# Designing a nanobody against a bacterial AMP-binding enzyme C-terminal domain-containing protein

The target is a bacterial AMP-binding enzyme C-terminal domain-containing protein: MYTGDIGVVDEDGFLSIVDRKKDVIITGGFNVYPKEVDEVLYEHPKILEACTIGVPDDYRGETVKAYVVLKPGETVTAEEVIAFCREKLSPYKVPRQVAFISEMPKSAVGKILRRELRDMEMKRKSNASQGAEKTAAAAN

The starting nanobody, numbered sequentially: QVQLQESGGGLVQPGGSLRLSCAASGTSSLSYLLGWYRQAPGKERELVASIFDDGEALYAESVEGRFTISRDNVKNTLYLQMNSLKPEDTAMYYCRDFVTGSWGQGTQVTVSS

The two are predicted to dock like this:
């Protein structure tokens, strides 16, 4: 059963808190849209594929994390990727974490499954003691 | 009952500076996540800067490098230092406590040429 964006619609047409947090990253009260970050990452000459998500953070509620697949034979550091983003994005949108993986999780039709990356992060967080969850409501 | 009270707004020339303050009254203290919003005439209220209890600060692109948010956890006060002010910074400025959902009443900042 595919269940991607199942939830409850709120005041502004927001889906349930779970699905809406996956579609927008809220860090320090600011909204970060993963697609905007991904578009910048795809401009990097060494990056083959990229997928940005929000991950739990003991201090910030969520932080921006980029999953990156490099083109064959290429090498780049997380710091270099972050610096590239810093030149093109407002500071609060820049990934704080970059993870390099060999391949993206994809559907049978080849679409990157952002949900699978979120699930991986949720499992990682549940295996470790979670810090206090911070509340950062979207702007009015 | 907690009330947030902004102060420090006023009229200033372009390129000038202002320092806004926000204090909690009553028995409540400010939470771990605070922010400054602004609302210009005819526009939606927008988040300008936010700050965590450890001092980490985030800024909207339009004010990065010109504004500095800070907090004094002993005095229970939030600040916004606004430098290099531009006419487009003209707005009513509000402080917000993200945990309680509380807002201040606002302080007007007017930057006129």
């Amino acid at each position: 059963m595919y269940t991607g964006d199942i939830g409850v619609v709120d005041e502004d047409g927001f889906l349930s808190i779970v699905d809406r947090k996956k579609d927008v990253i809220i860090t320090g009260g600011f909204n970060v849209y993963p697609k905007e970050v991904d578009e910048v990452l795809y401009e990097h000459p060494k990056i083959l594929e990229a997928c940005t998500i929000g991950v739990p953070d003991d201090y910030r509620g969520e932080t921006v994390k980029a999953y990156v697949v490099l083109k064959p034979g290429e090498t780049v550091t997380a710091e270099e990727v972050i610096a590239f983003c810093r030149e093109k994005l407002s500071p609060y949108k820049v990934p704080r974490q970059v993870a390099f993986i060999s391949e993206m999780p994809k559907s049978a039709v080849g679409k990157i499954l952002r949900r699978e990356l979120r699930d991986m992060e949720m499992k990682r967080k549940s295996n470790a003691s979670q810090g206090a969850e911070k509340t950062a409501a979207a702007a009015n | 009952q907690v009330q947030l009270q902004e102060s420090g707004g006023g009229l200033v020339q372009p390129g000038g500076s202002l320092r806004l303050s926000c204090a909690a009254s009553g028995t409540s203290s400010l939470s771990y996540l605070l922010g400054w919003y602004r609302q210009a005439p005819g526009k939606e209220r927008e988040l300008v800067a936010s700050i965590f209890d450890d001092g980490e600060a985030l800024y909207a692109e339009s004010v990065e490098g010109r504004f500095t948010i800070s907090r004094d956890n002993v005095k229970n006060t939030l600040y916004l230092q606004m430098n290099s002010l531009k006419p487009e910074d003209t707005a009513m400025y509000y402080c917000r406590d993200f945990v309680t959902g509380s807002w201040g009443q606002g302080t007007q900042v007017t930057v006129s040429s």

All structures here, and all verdicts on whether a mutation strengthens, weakens or maintains binding, are computed rather than measured.

## S50->V, E56->Y and L58->T

Problem: The starting nanobody, the first parent, has no reliable pose on the target. What comes of S50->V, E56->Y and L58->T together in CDR2?

Solution: The design is disfavored by the calculation and set aside. Its placement is also uncertain, so contacts cannot explain why.

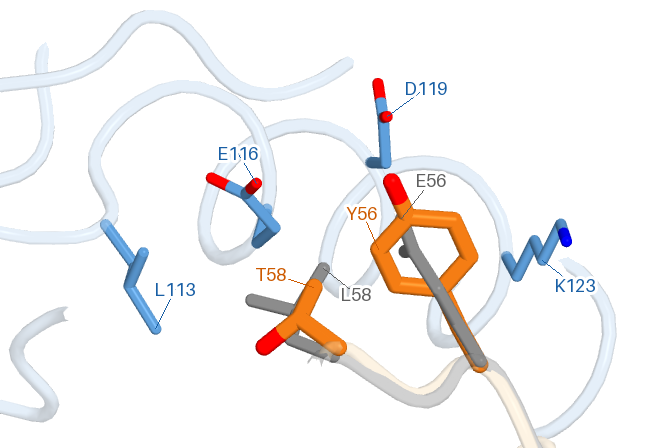
E56->Y and L58->T near target L113, E116, D119 and K123, with the parent laid onto the new pose (old side chains gray, new orange, target residues blue). These views use one predicted model apiece and draw its polar contacts as dashes; only those that persist from model to model count as bonds in the text.

## F98->Y

Problem: F98->Y adds a hydroxyl to a CDR3 ring whose partners are unknown. How does it fare?

Solution: The calculation disfavors it. No trustworthy pose emerges to suggest a reason, and F98 stays.

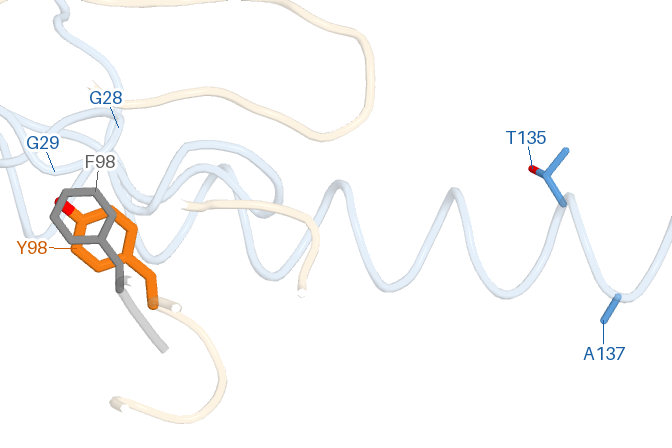
F98->Y with target G28, G29, T135 and A137.

## R96->G

Problem: R96->G removes a long, positive side chain from CDR3 of the still unplaced parent. What follows?

Solution: This too is disfavored. Glycine may loosen the loop, but there is no dependable complex to support that inference.

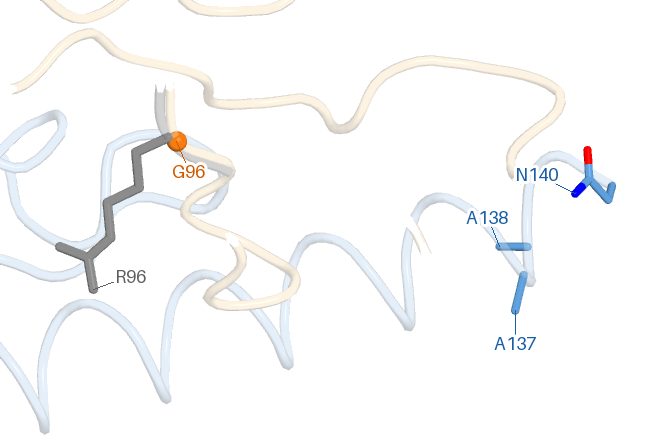
Binder R96->G with target A137, A138 and N140.

## D54->N

Problem: In CDR2, D54 has no established contacts. What does D54->N, an amide in place of an acid, do?

Solution: The calculation favors it, and it becomes the parent. The nanobody now has a credible pose, with N54 hydrogen bonding to target Y59 and resting against it. A neutral amide can donate hydrogen bonds as well as accept them, and is probably easier to bury beside a ring than a charge is.

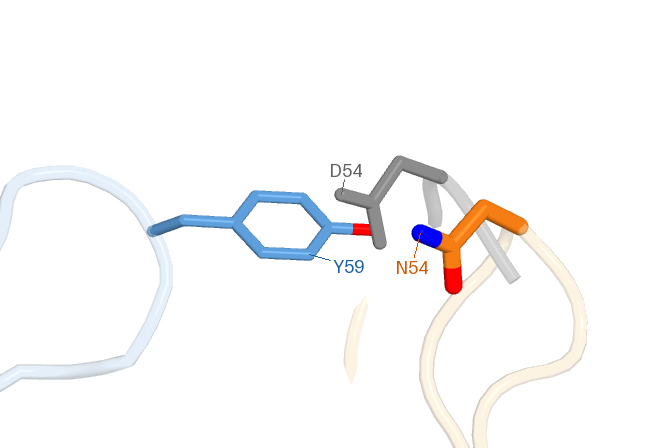
D54->N with target Y59.

## Y32->N, L58->F and F98->W

Problem: Binder Y32 (CDR1) lies against target Y59, binder L58 against target G28, F30 and Y92, and binder F98 against target G29. How do Y32->N, L58->F and F98->W fare together?

Solution: They are strongly disfavored, and the pose becomes unreliable. Losing one ring while enlarging two packed side chains may spoil the fit, though no single mutation can be blamed.

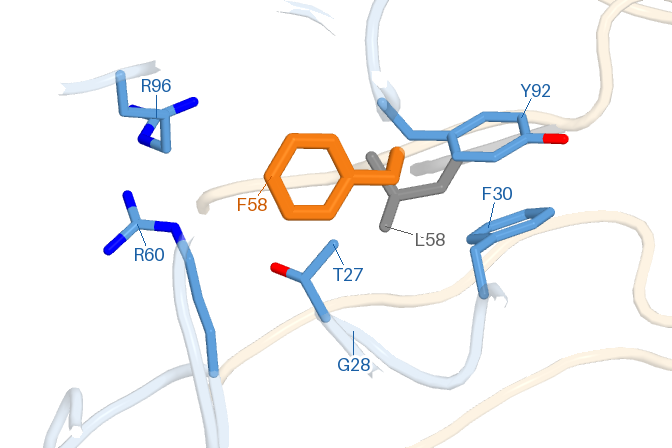
L58->F with target T27, G28, F30, R60, Y92 and R96.

## L33->W, S50->K and F52->W

Problem: Binder L33 (CDR1) and F52 (CDR2) touch target G28, and binder S50 hydrogen bonds to its backbone. F52 also meets target Y59 and R60. What about L33->W, S50->K and F52->W?

Solution: The calculation heavily disfavors the trio, and no clear placement survives. Three larger side chains around one glycine probably crowd it.

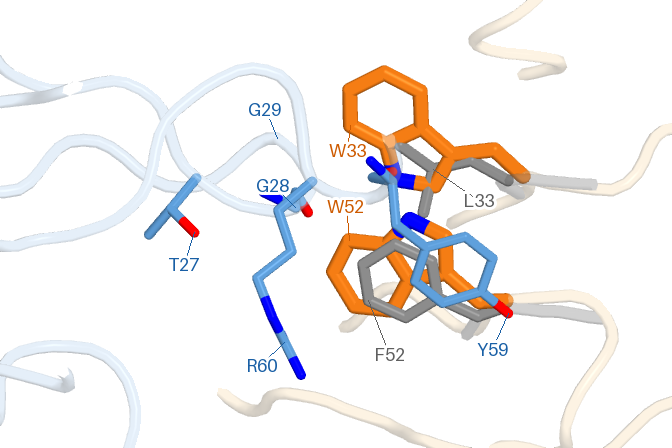
F52->W and L33->W laid onto the parent's pose, with target T27, G28, G29, Y59 and R60.

## L33->N

Problem: What happens when L33->N puts a polar group where the binder's leucine touches target G28?

Solution: The design is disfavored, and its pose is in doubt. Asparagine is close to leucine in size, which suggests that nonpolar character matters here.

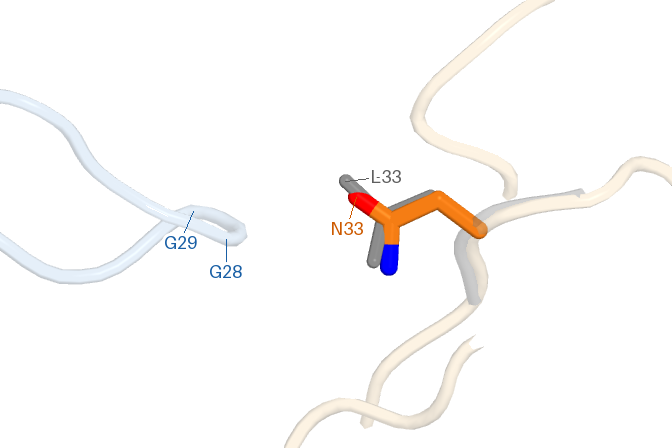
L33->N laid onto the parent's pose, with target G28 and G29.

## S50->G

Problem: Binder S50 hydrogen bonds to the backbone of target G28. How does S50->G, which removes the side chain, compare?

Solution: It is disfavored by a wide margin and leaves no convincing pose. The serine hydroxyl likely anchors the target loop, although glycine's flexibility could also contribute.

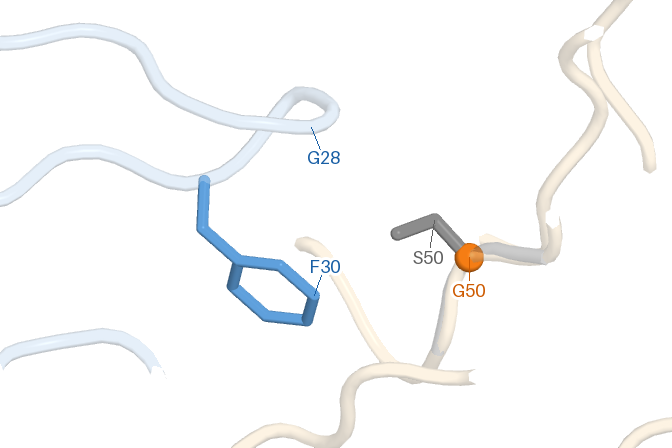
S50->G laid onto the parent's pose, with target G28 and F30.

## E56->R

Problem: Binder E56 forms a salt bridge with target R60. What does reversing the charge with E56->R do?

Solution: The calculation disfavors the reversal, and the nanobody can no longer be placed with confidence. An attraction to R60 presumably turns into repulsion.

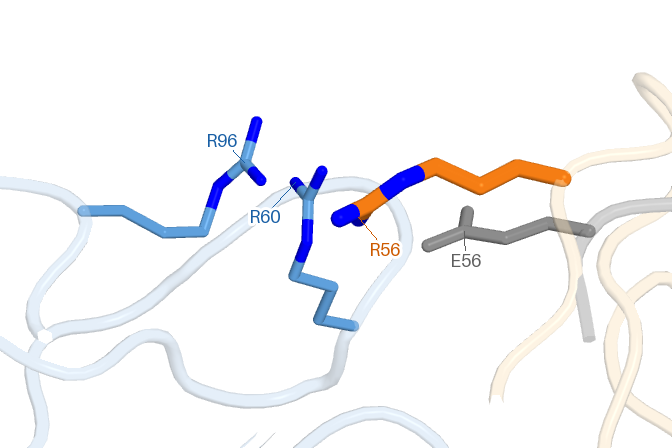
E56->R with target R60 and R96.

## E56->S

Problem: E56->S makes that same partner of target R60 small and neutral. What is the result?

Solution: Serine is disfavored as well, so E56 stays. It only grazes R60, and binder D53 loses its hydrogen bond to target Y59. Both single mutations at 56 point to the value of a negative charge within reach of R60.

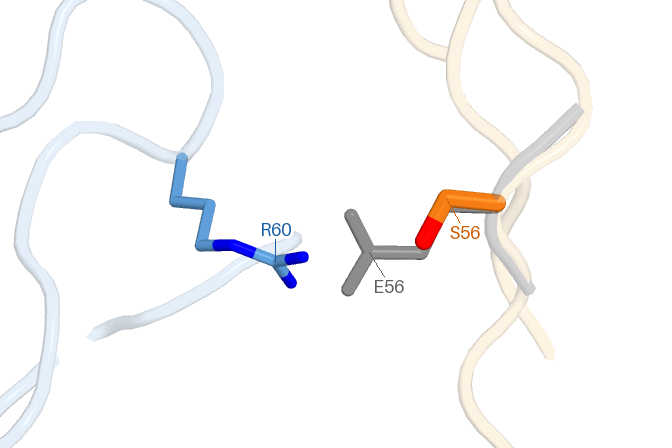
E56->S with target R60, the parent laid onto the new pose.

## Y59->F

Problem: The binder's own Y59, in CDR2, just brushes target F30 and Y92. What comes of removing its hydroxyl with Y59->F?

Solution: The calculation is essentially indifferent, and the parent is retained. Phenylalanine makes the same faint contacts, so the hydroxyl seems to contribute little.

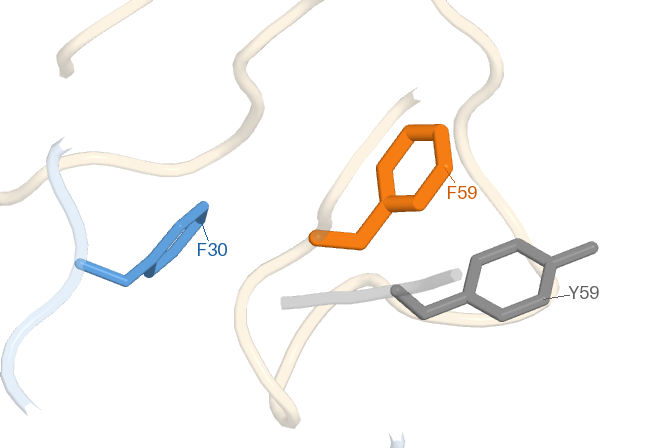
Binder Y59->F with target F30.

## F52->Y

Problem: Binder F52 sits against target G28, Y59 and R60. What comes of adding a hydroxyl with F52->Y?

Solution: This design is favored and becomes the parent, carrying N54 and Y52. The ring keeps all three contacts and gains a hydrogen bond to the G28 backbone. Glycine leaves its backbone accessible, and reaching it without sacrificing packing probably explains the gain.

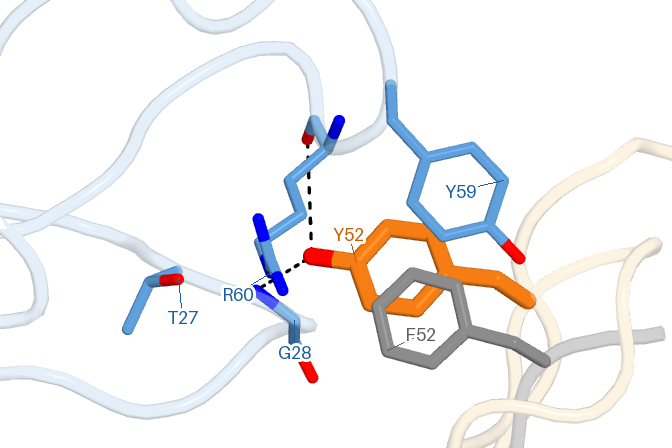
F52->Y with target T27, G28, Y59 and R60.

## S50->Y

Problem: Binder S50 still bonds to the backbone of target G28. How does S50->Y, with its hydroxyl on a ring, fare?

Solution: The calculation strongly disfavors it, and the pose is no longer dependable. Tyrosine is probably too bulky. Taken with the glycine result, this suggests that position 50 needs both small size and a hydrogen bonding group.

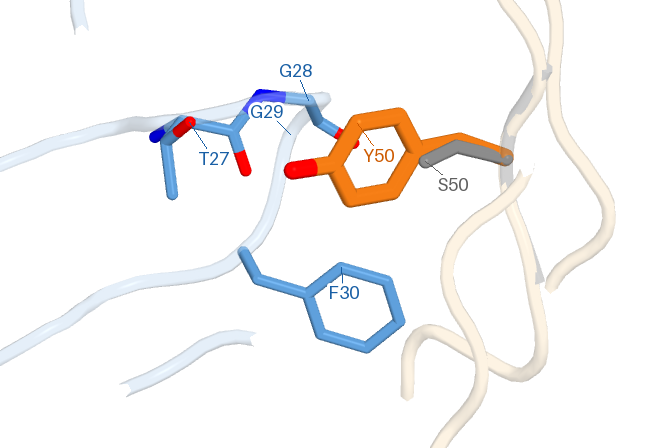
S50->Y laid onto the parent's pose, with target T27, G28, G29 and F30.

## Y52->D

Problem: Binder Y52 hydrogen bonds to target G28 and lies against it and target Y59 and R60. What does Y52->D do?

Solution: It is disfavored, so Y52 stays. Aspartate forms a salt bridge with R60 and still touches target Y59, as binder Y32 and D53 now do. However, binder positions 52 and 58 lose contact with G28, and binder N54 loses a backbone hydrogen bond to target Y59. The new charge pair apparently cannot repay those losses.

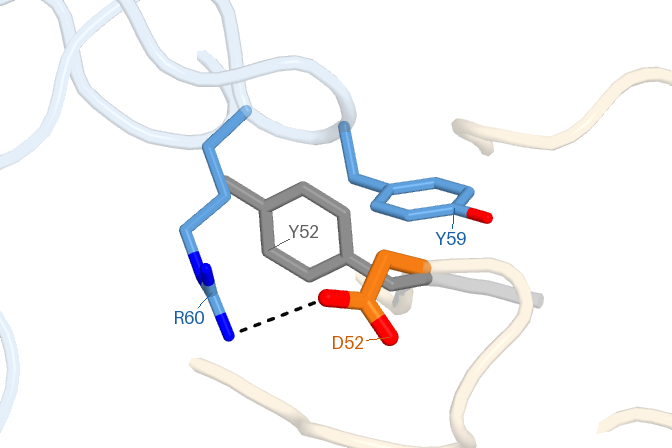
Y52->D with target Y59 and R60, the parent laid onto the new pose.

## F98->L

Problem: Binder F98 rests on target G29. How does the smaller, still nonpolar F98->L compare?

Solution: The two come out about level, and the parent keeps F98. Leucine only skims target G28 and G29, so the ring's contact appears dispensable.

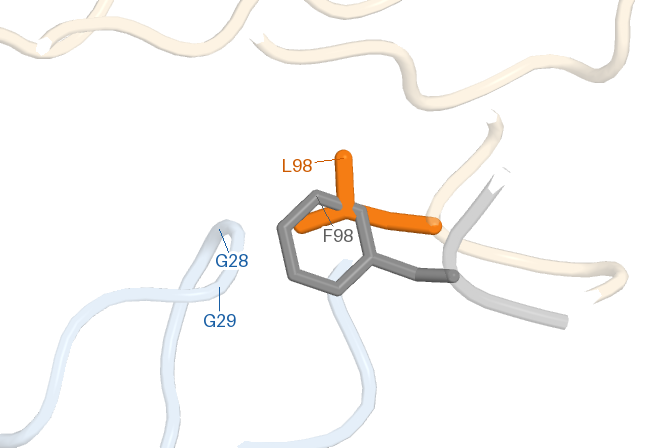
F98->L with target G28 and G29.

## Y32->K

Problem: In the current parent, binder Y32 makes no consistent contact with the target. What follows from Y32->K?

Solution: Lysine is favored by the calculation and joins N54 and Y52 in the parent. K32 lies along target Y59 and hydrogen bonds to its backbone, while binder L58 loses its contact with target G28. The long, flexible chain likely brings its amine to a backbone carbonyl that the rigid ring does not engage.

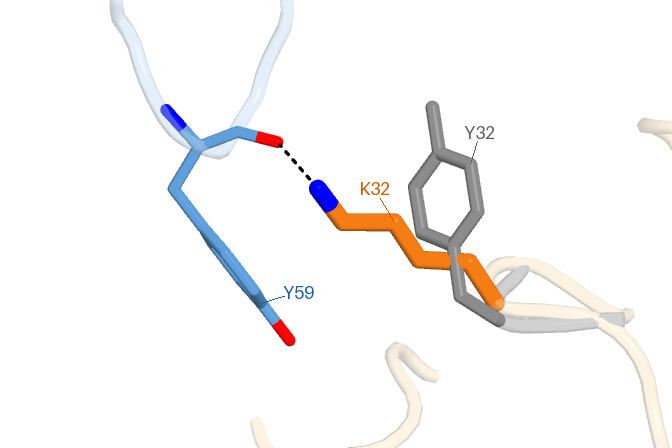
Y32->K with target Y59, the parent laid onto the new pose.

## Y59->H, F98->L and V99->D

Problem: Binder Y59 brushes target F30 and Y92, binder F98 rests on target G29, and V99 in CDR3 has no stable target partner. What do Y59->H, F98->L and V99->D do together?

Solution: The calculation favors the combination, and all three are kept. Binder H59 makes the same light contacts, L98 skims target G28 and G29, and D99 finds no lasting partner. Framework A60 newly meets target F30, which may help, but the contacts explain little. F98->L was neutral in an earlier parent, and no one mutation can be credited.

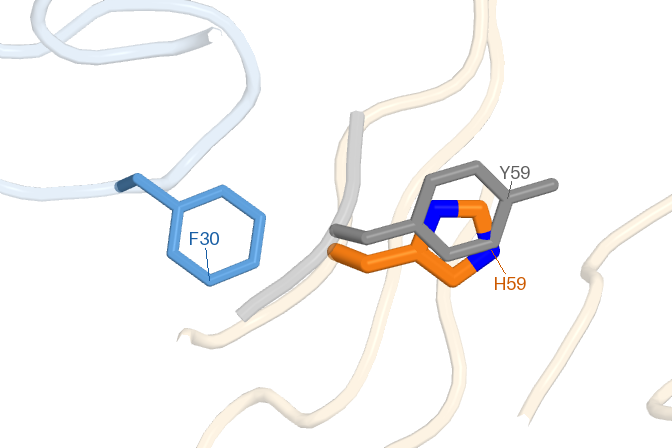
Binder Y59->H with target F30.

## The final design

The best design carries Y32->K, F52->Y, D54->N, Y59->H, F98->L and V99->D. It is strongly favored over the start, and its interface is confidently predicted.

Final sequence: QVQLQESGGGLVQPGGSLRLSCAASGTSSLSKLLGWYRQAPGKERELVASIYDNGEALHAESVEGRFTISRDNVKNTLYLQMNSLKPEDTAMYYCRDLDTGSWGQGTQVTVSS

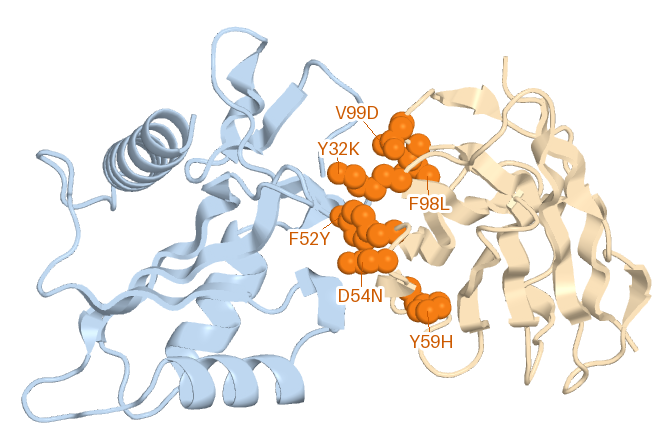
The final complex, with the target pale blue, the binder pale orange and side chains that differ from the start as orange spheres.

## What this target wants

The predictions favor a close fit by CDR1 and CDR2 around two target loops. At target G28, they prefer nonpolar L33, small hydroxyl-bearing S50 and aromatic Y52 on the binder, the last two bonding to the glycine's backbone. At target Y59, they prefer the binder's neutral N54 and long K32, which both pack and hydrogen bond, while D53 adds another bond. Binder position 56 is best left acidic, pairing in the final model with target R60 and R96.

Other modelled contacts are not tested individually. Binder L47, L58 and A60 cover target F30, and binder E64 meets target P91. Binder E61 bonds with target S90 and K93, though it sits near the like charge of target E36.

The predictions argue against enlarging or removing the side chain at binder position 50, putting asparagine at 33, trading the ring at 52 for an acid, or giving up the negative charge at 56. Binder positions 59, 98 and 99 touch the target lightly or inconsistently and appear more tolerant, although neither design with a larger ring at 98 is favored.